Interviewer: The target is a DUF4911 domain-containing protein from a Bacillota bacterium: MSKDSNKTLYRGEAEILLSVEMSYVAPLKAFLEAEEGLFFMRVNETDKHVRLLIPREEETRARRFLRDLQKIIPFKIVSVNKSIPLN

The starting antibody Fv, with each chain numbered sequentially, is: VH: EVQLLESGGGLVQPGGSLRLSCAASGFSLDWFDMAWVRQAPGKGLEWVSRISDGDGTTHYADSVKGRFTISRDNSKNTLYLQMNSLRAEDTAVYYCAGETMVPDLSSGGKRSLYIFHWGQGTLVTVSS VL: DIQMTQSPSSLSASVGDRVTITCRASQSIGSALAWYQQKPGKAPKLLIYKASSLETGVPSRFSGSGSGTEFSLTISGLQPDDFATYYCQQAYSTPGTFGQGTKVEIK

The two are predicted to dock like this:
Amino acid sequence: MSKDSNKTLYRGEAEILLSVEMSYVAPLKAFLEAEEGLFFMRVNETDKHVRLLIPREEETRARRFLRDLQKIIPFKIVSVNKSIPLN
Amino acid sequence: EVQLLESGGGLVQPGGSLRLSCAASGFSLDWFDMAWVRQAPGKGLEWVSRISDGDGTTHYADSVKGRFTISRDNSKNTLYLQMNSLRAEDTAVYYCAGETMVPDLSSGGKRSLYIFHWGQGTLVTVSS
Amino acid sequence: DIQMTQSPSSLSASVGDRVTITCRASQSIGSALAWYQQKPGKAPKLLIYKASSLETGVPSRFSGSGSGTEFSLTISGLQPDDFATYYCQQAYSTPGTFGQGTKVEIK
Repeated sequence: MSKDSNKTLYRGEAEILLSVEMSYVAPLKAFLEAEEGLFFMRVNETDKHVRLLIPREEETRARRFLRDLQKIIPFKIVSVNKSIPLN
Repeated sequence: EVQLLESGGGLVQPGGSLRLSCAASGFSLDWFDMAWVRQAPGKGLEWVSRISDGDGTTHYADSVKGRFTISRDNSKNTLYLQMNSLRAEDTAVYYCAGETMVPDLSSGGKRSLYIFHWGQGTLVTVSS
Repeated sequence: DIQMTQSPSSLSASVGDRVTITCRASQSIGSALAWYQQKPGKAPKLLIYKASSLETGVPSRFSGSGSGTEFSLTISGLQPDDFATYYCQQAYSTPGTFGQGTKVEIK
């Protein structure tokens, strides 16, 4: 506890970057929003990226959900960053 | 920004050992299959080893099997390659590589792994 | 292991040219093929995955085609930044084997 509390102030979230073709953004968004309280989403329409914020305590659930969703929507996971500093 | 940074390369005699490290930032290793790929001077790319994101299953090229061990420490977000019984033909630049799964719906949903992040490499020279 | 054979080993071209590099797999790999670009002293960079899907940030003059055992990378309107070595890699099975590379040089 003390070492983690002394290093940085974190939001308790992980940031996940997805890459998806524009034709699949709407159905992807619909599935992610239907899982209430799990994903906070921002979409950049110009670069085909979808940025997700998830609670770090929900990481296992989010990972499983995204892996299952990949079976029906052709997106890829490009990065996962668990060290998001507070501002 | 995602960064993979290799270290631990150097000059070693045949039969010696080295451990390579790959520190990741902006990129959580435990979500991705991770690989080592090497390139001998003036030669092409050669896949060396992979560790799977799920169960941690490891795979090795025949040329290194039994001599090299891939591992990772998720708490340090670091990938390792332990290289034992080194030979002259192991001389190469060693790249850390991050792989992402991409489904192919036209092939019945087969999912393949593609290298989408490369480190800058670390040179290993095995010479008497 | 699945062997990947690239052709040609090298080529010389001028800015503005259309160049095509081919890659042959020793067995069918479906569409599980990647193309990488590597400049001297630098790490490889992903250009194309799944045979024809362009990676983010890669110029649209790059295109990939093929399936099964025969694949092509085409550069339409070659630019100075495109003089490099190109590698294909099969992503069908472990080990993910690479072609031997194709060096594209300025004429």

Designer: All structures and binding outcomes here are computed, not measured.

Interviewer: What happens with heavy Gly26Lys/Asp53Leu and light Thr56Ile?

Designer: Heavy Gly26 grazes target Ser79 and Val80, heavy Asp53 forms salt bridges with target Arg63 and Arg67, and light Thr56 brushes target Ser19, Asp47 and His49. The prediction is about level with the start, which remains the reference. Lys26 meets target Asn81 and Ile56 meets target Lys48 and His49, perhaps offsetting the lost salt bridges.

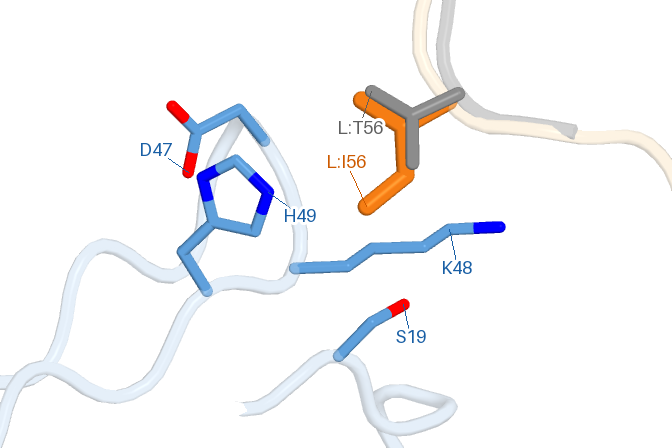
Light Thr56Ile near target Asp47, Lys48 and His49, with the old side chain gray, the new one orange and target residues blue. Throughout, dashed lines are the polar contacts of just the one model drawn; only those that persist from model to model count as bonds in the text.

Interviewer: And heavy Asp30Gln?

Designer: This CDR-H1 aspartate pairs with target Lys82 and hydrogen-bonds through its backbone to Arg63, but lies near the like-charged Glu59. The modelled interface deteriorates sharply, leaving no reliable binding arrangement. The salt bridge probably matters more than the repulsion.

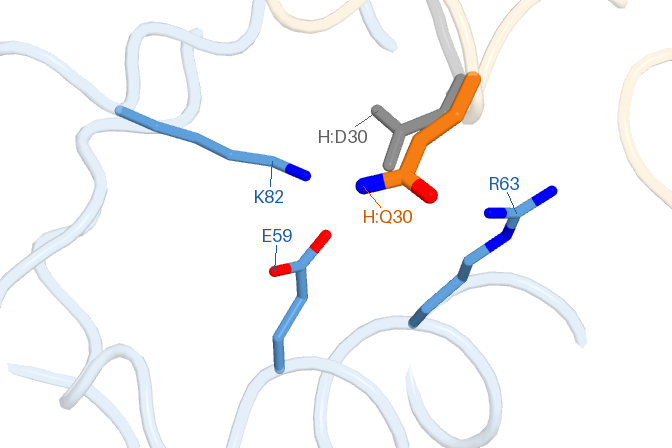
Heavy Asp30Gln overlaid on the reference pose, beside target Glu59, Arg63 and Lys82.

Interviewer: What about heavy Phe32Tyr/Phe116Ile with light Tyr49His?

Designer: Heavy Phe32 lies along the target strand from Ile77 to Val80, heavy Phe116 touches target Val78, and light Tyr49 rests against target Lys76. The candidate comes out far behind in the prediction. Its placement is uncertain, and no single edit can be blamed.

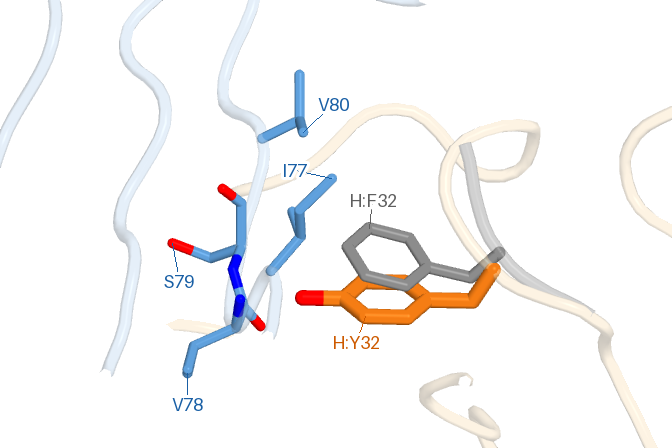
Heavy Phe32Tyr overlaid on the reference pose, along target Ile77 to Val80.

Interviewer: How does heavy Thr100Phe fare?

Designer: Thr100, in CDR-H3, contacts target Lys76 and hydrogen-bonds to the backbone of Ile77. The edit is computed to be strongly unfavorable, with no dependable pose. Phenylalanine lacks the hydroxyl and may be too bulky so near the strand.

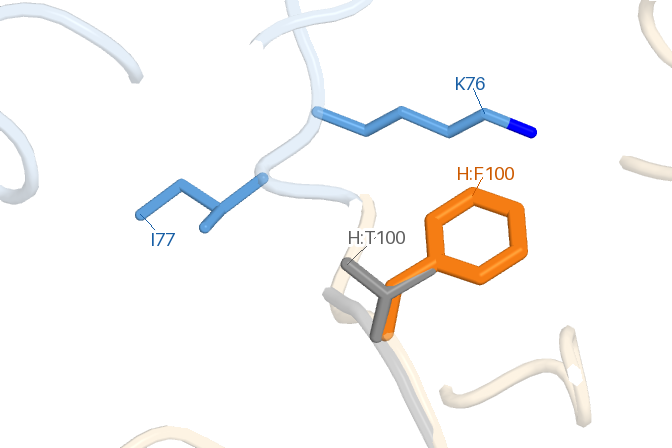
Heavy Thr100Phe overlaid on the reference pose, by target Lys76 and Ile77.

Interviewer: And heavy Phe116Trp?

Designer: The original ring leans on target Val78. The score is essentially unchanged. Tryptophan keeps that contact and hydrogen-bonds to the Val78 backbone, while heavy His117 loses its bond there, apparently an even trade.

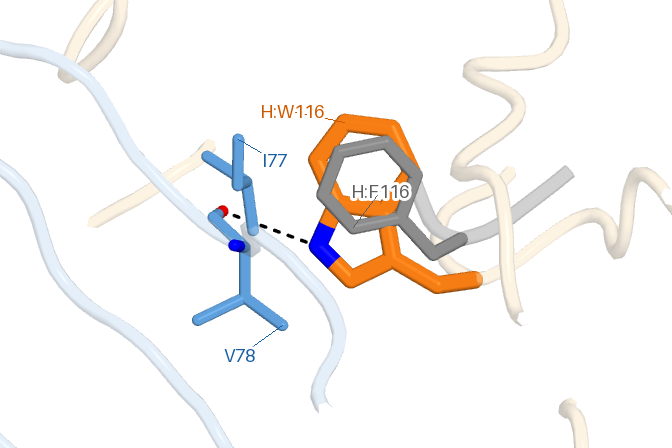
Heavy Phe116Trp beside target Ile77 and Val78.

Interviewer: What comes of heavy Trp31Tyr/Asp53Pro with light Tyr49Phe?

Designer: Heavy Trp31 nestles between a target helix and strands, against Ile16, Glu59, Arg63, Leu66, Ile77 and Val80. Heavy Asp53 pairs with the target arginines, and light Tyr49 touches target Lys76. This candidate is far inferior by the score. No trustworthy pose emerges to separate the effects.

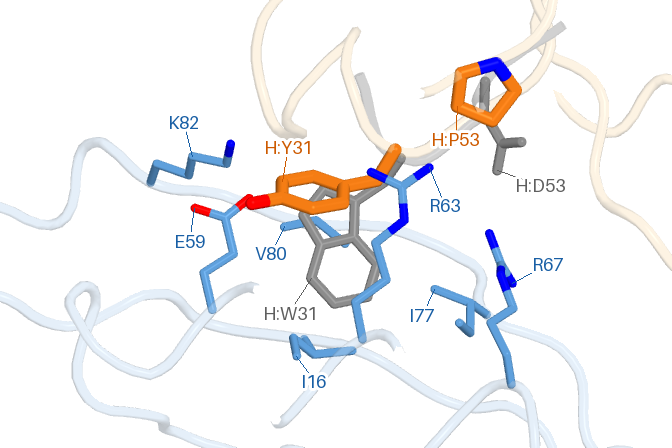
Heavy Trp31Tyr/Asp53Pro overlaid on the reference pose, near target Ile16, Glu59, Arg63 and Arg67.

Interviewer: And heavy Trp31Tyr alone?

Designer: Besides filling that site, Trp31 hydrogen-bonds to target Glu59 and, through its backbone, to Arg67. The modelled interface deteriorates severely and the pose becomes uncertain, so this edit could by itself explain the previous result. Tyrosine probably cannot reproduce the indole's broad surface and hydrogen-bond geometry.

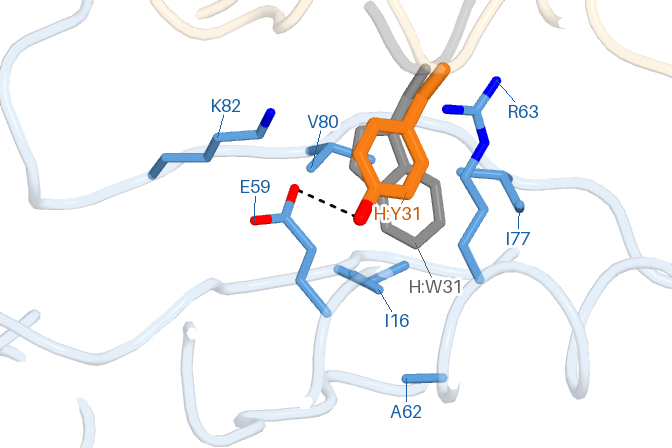
Heavy Trp31Tyr among target Ile16, Glu59, Arg63, Ile77 and Val80.

Interviewer: What does heavy Arg111Tyr do?

Designer: This CDR-H3 arginine only skims target Arg67 and Lys71. The candidate falls far behind in the prediction, without a settled pose. Such faint contacts do not explain the loss.

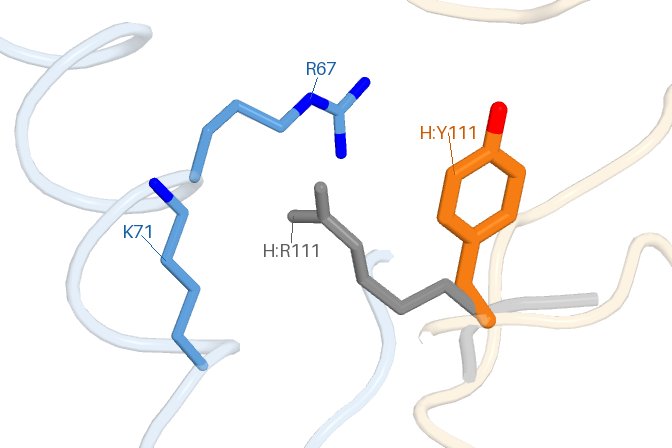
Heavy Arg111Tyr overlaid on the reference pose, near target Arg67 and Lys71.

Interviewer: How about heavy Phe32Leu?

Designer: Phe32 covers target Ile77 through Val80. Leucine is computed to be highly unfavorable, and no convincing complex forms. It is still hydrophobic, so the strand seems to need the flat ring's shape.

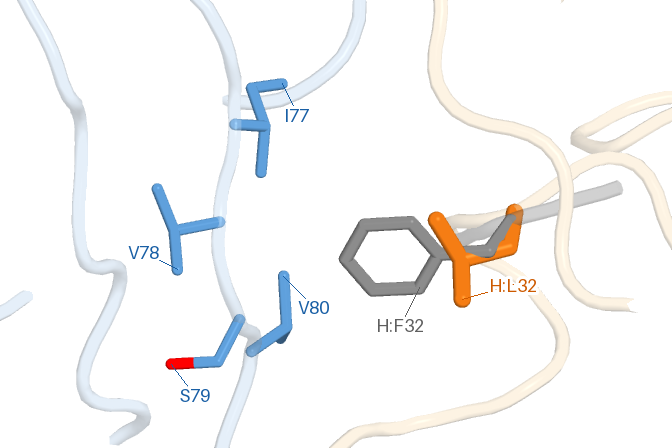
Heavy Phe32Leu beside target Ile77 to Val80.

Interviewer: And heavy Leu105Phe?

Designer: Leu105, in CDR-H3, makes glancing contact with target Lys71, Ile72 and Pro74, where a helix ends in a loop. The modelled interface improves, and this candidate becomes the reference. Phenylalanine settles against those residues and Ile73, probably covering nonpolar surface that leucine hardly reaches.

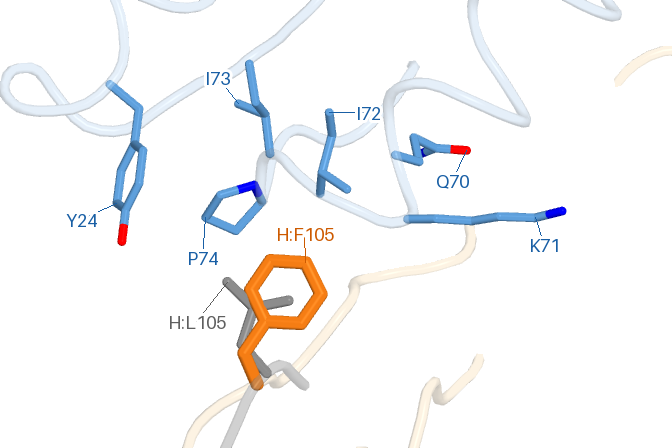
Heavy Leu105Phe with target Lys71, Ile72, Ile73 and Pro74.

Interviewer: What about heavy Ser28Ala?

Designer: Ser28, in CDR-H1, shares a backbone-to-backbone hydrogen bond with target Val80 and touches Val80 and Lys82. The prediction is a near tie, so the reference stands. Alanine keeps those contacts, suggesting the hydroxyl is dispensable, although some others shift, including the loss of light Glu55's salt bridge to target Lys76.

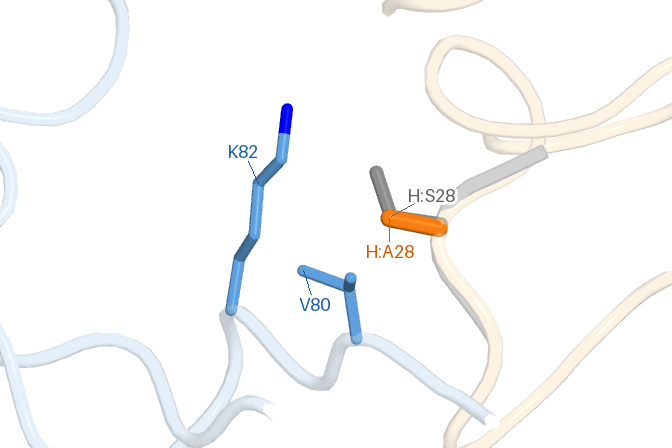
Heavy Ser28Ala beside target Val80 and Lys82.

Interviewer: And heavy Gly26Ile/Phe27Thr/Ser28Phe?

Designer: Gly26 and Phe27 lightly touch the target strand around Val80, where Ser28 makes its backbone bond. The candidate is inferior by the score. That bond survives, Thr27 adds another to the Val80 backbone, and Phe28 meets target Asn81 and Lys82. The contacts do not account for the decline, though the edits might strain CDR-H1.

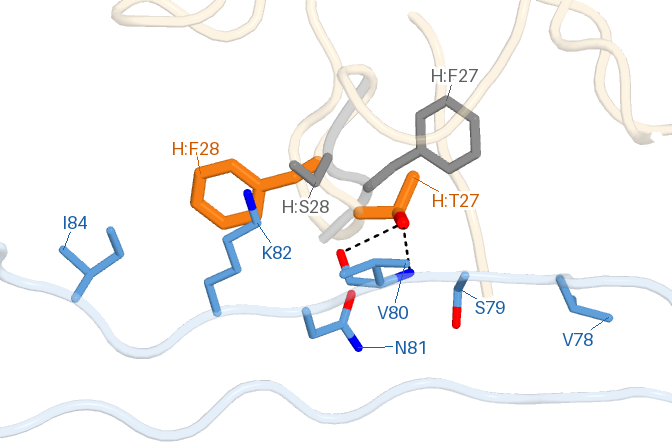
Heavy Phe27Thr/Ser28Phe along target Val78 to Lys82.

Interviewer: How does heavy His117Ala turn out?

Designer: His117, at the base of CDR-H3, hydrogen-bonds to the backbone of target Val78. The candidate comes out well behind in the prediction. Alanine makes no lasting contact, heavy Phe116 leaves Val78, and heavy Trp31 loses its bond to target Arg67. The histidine probably helps position the wider interface.

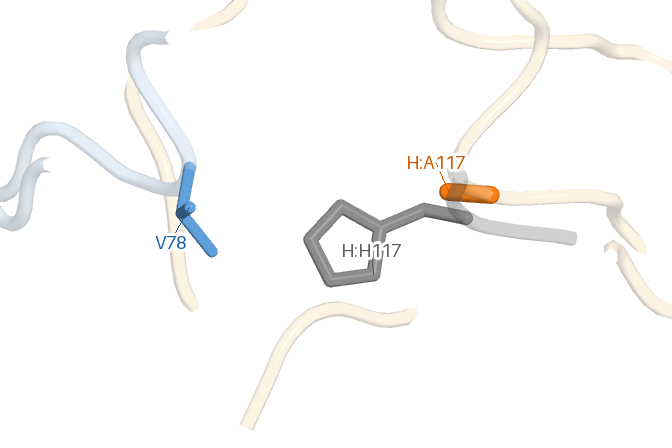
Heavy His117Ala near target Val78.

Interviewer: What about heavy Ser28Asn?

Designer: Serine sits against target Val80 and Lys82, bonded backbone to backbone with the former. Asparagine is computed to be very unfavorable, with no credible pose. Size alone is an unlikely reason, since the candidate containing Phe28 keeps its pose. Asparagine may instead disturb the local backbone.

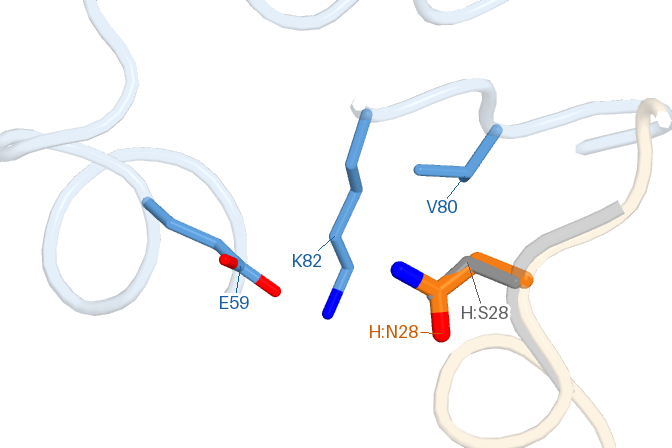
Heavy Ser28Asn overlaid on the reference pose, near target Glu59, Val80 and Lys82.

Interviewer: And heavy Arg111Lys?

Designer: In the current reference, Arg111 has no persistent target contact. The score hardly moves, and lysine makes none either. Given the tyrosine result, a flexible, positive side chain may suit the loop itself.

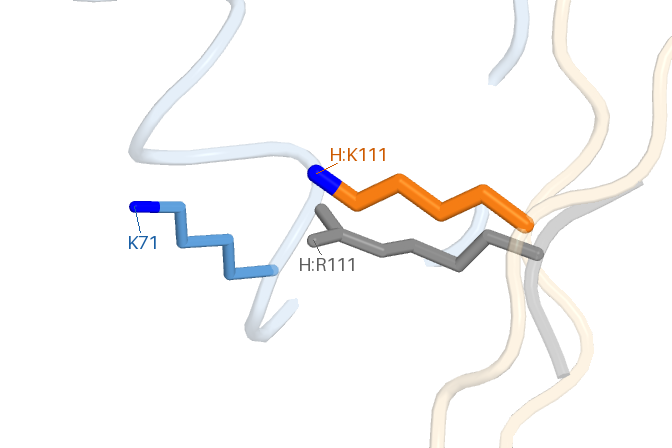
Heavy Arg111Lys near target Lys71.

Interviewer: What happens with heavy Asp53Glu/Gly54Glu/Phe116Leu?

Designer: In CDR-H2, Asp53 pairs with target Arg63 and Arg67, while Gly54 has no regular contact. Phe116 touches target Val78. The candidate comes out ahead in the prediction and becomes the reference. Glu53 keeps the salt bridges, Glu54 makes no stable contact, and Leu116 touches target Lys76 as well as Val78. Longer reach, added negative charge near a basic helix or a better fit on the strand could each contribute, but none is isolated.

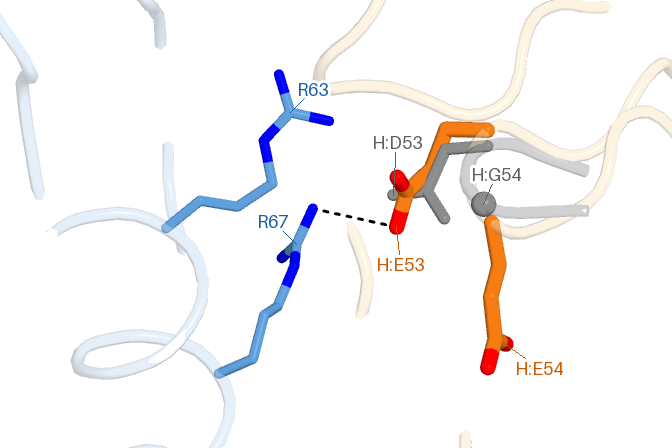
Heavy Asp53Glu/Gly54Glu facing target Arg63 and Arg67.

Interviewer: And light Tyr49Thr?

Designer: This framework tyrosine rests on target Lys76 and hydrogen-bonds to it. The modelled interface holds about even, and the reference stays. Threonine has no sustained target contact, so the tyrosine's contribution seems small.

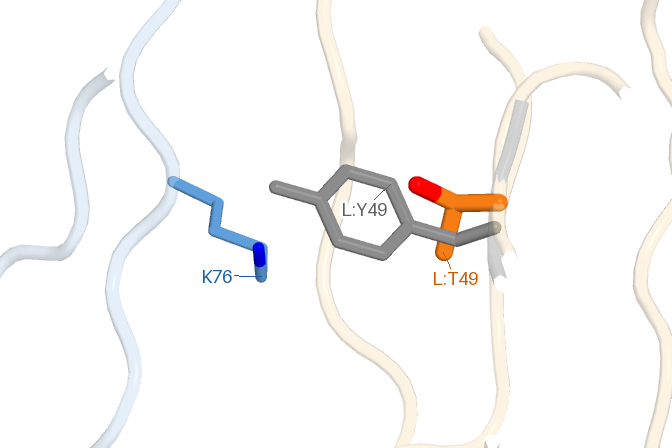
Light Tyr49Thr near target Lys76.

Interviewer: Which design is best overall?

Designer: The one carrying heavy Leu105Phe and heavy Asp53Glu/Gly54Glu/Phe116Leu. It is far superior to the start by the score, with a confidently predicted interface. Its sequence is: VH: EVQLLESGGGLVQPGGSLRLSCAASGFSLDWFDMAWVRQAPGKGLEWVSRISEEDGTTHYADSVKGRFTISRDNSKNTLYLQMNSLRAEDTAVYYCAGETMVPDFSSGGKRSLYILHWGQGTLVTVSS VL: DIQMTQSPSSLSASVGDRVTITCRASQSIGSALAWYQQKPGKAPKLLIYKASSLETGVPSRFSGSGSGTEFSLTISGLQPDDFATYYCQQAYSTPGTFGQGTKVEIK

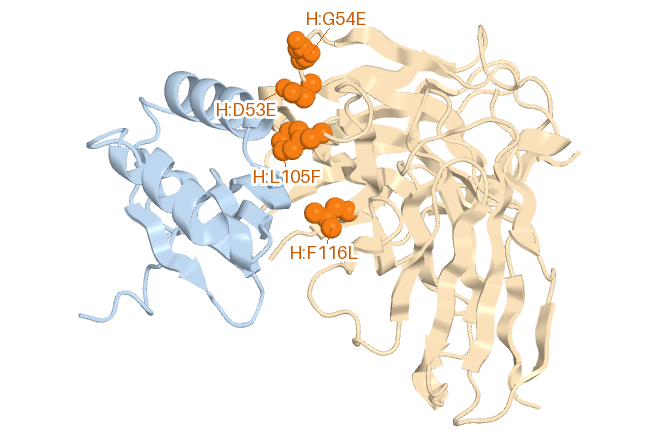
The final complex, with the target pale blue, the binder pale orange and side chains that differ from the start as orange spheres.

Interviewer: What does this target want from a binder?

Designer: The predictions favor aromatic side chains on its nonpolar patches: heavy Trp31 between helix and strands, heavy Phe32 along target Ile77 to Val80, and heavy Phe105 against target Lys71 to Pro74. They favor hydrogen bonds to that strand's backbone from heavy Thr100, His117 and the main chain of a small residue at heavy 28. Acidic side chains suit the basic surface, with heavy Asp30 facing target Lys82 and heavy Glu53 facing target Arg63 and Arg67, though the evidence is firmer at 30.

Heavy 116 accommodates several hydrophobic side chains, and light 49 tolerates threonine. The predictions argue against shrinking the rings at heavy 31 or 32, neutralizing heavy 30, stripping heavy 117 to alanine, and placing asparagine at heavy 28 or an aromatic residue at heavy 100 or 111.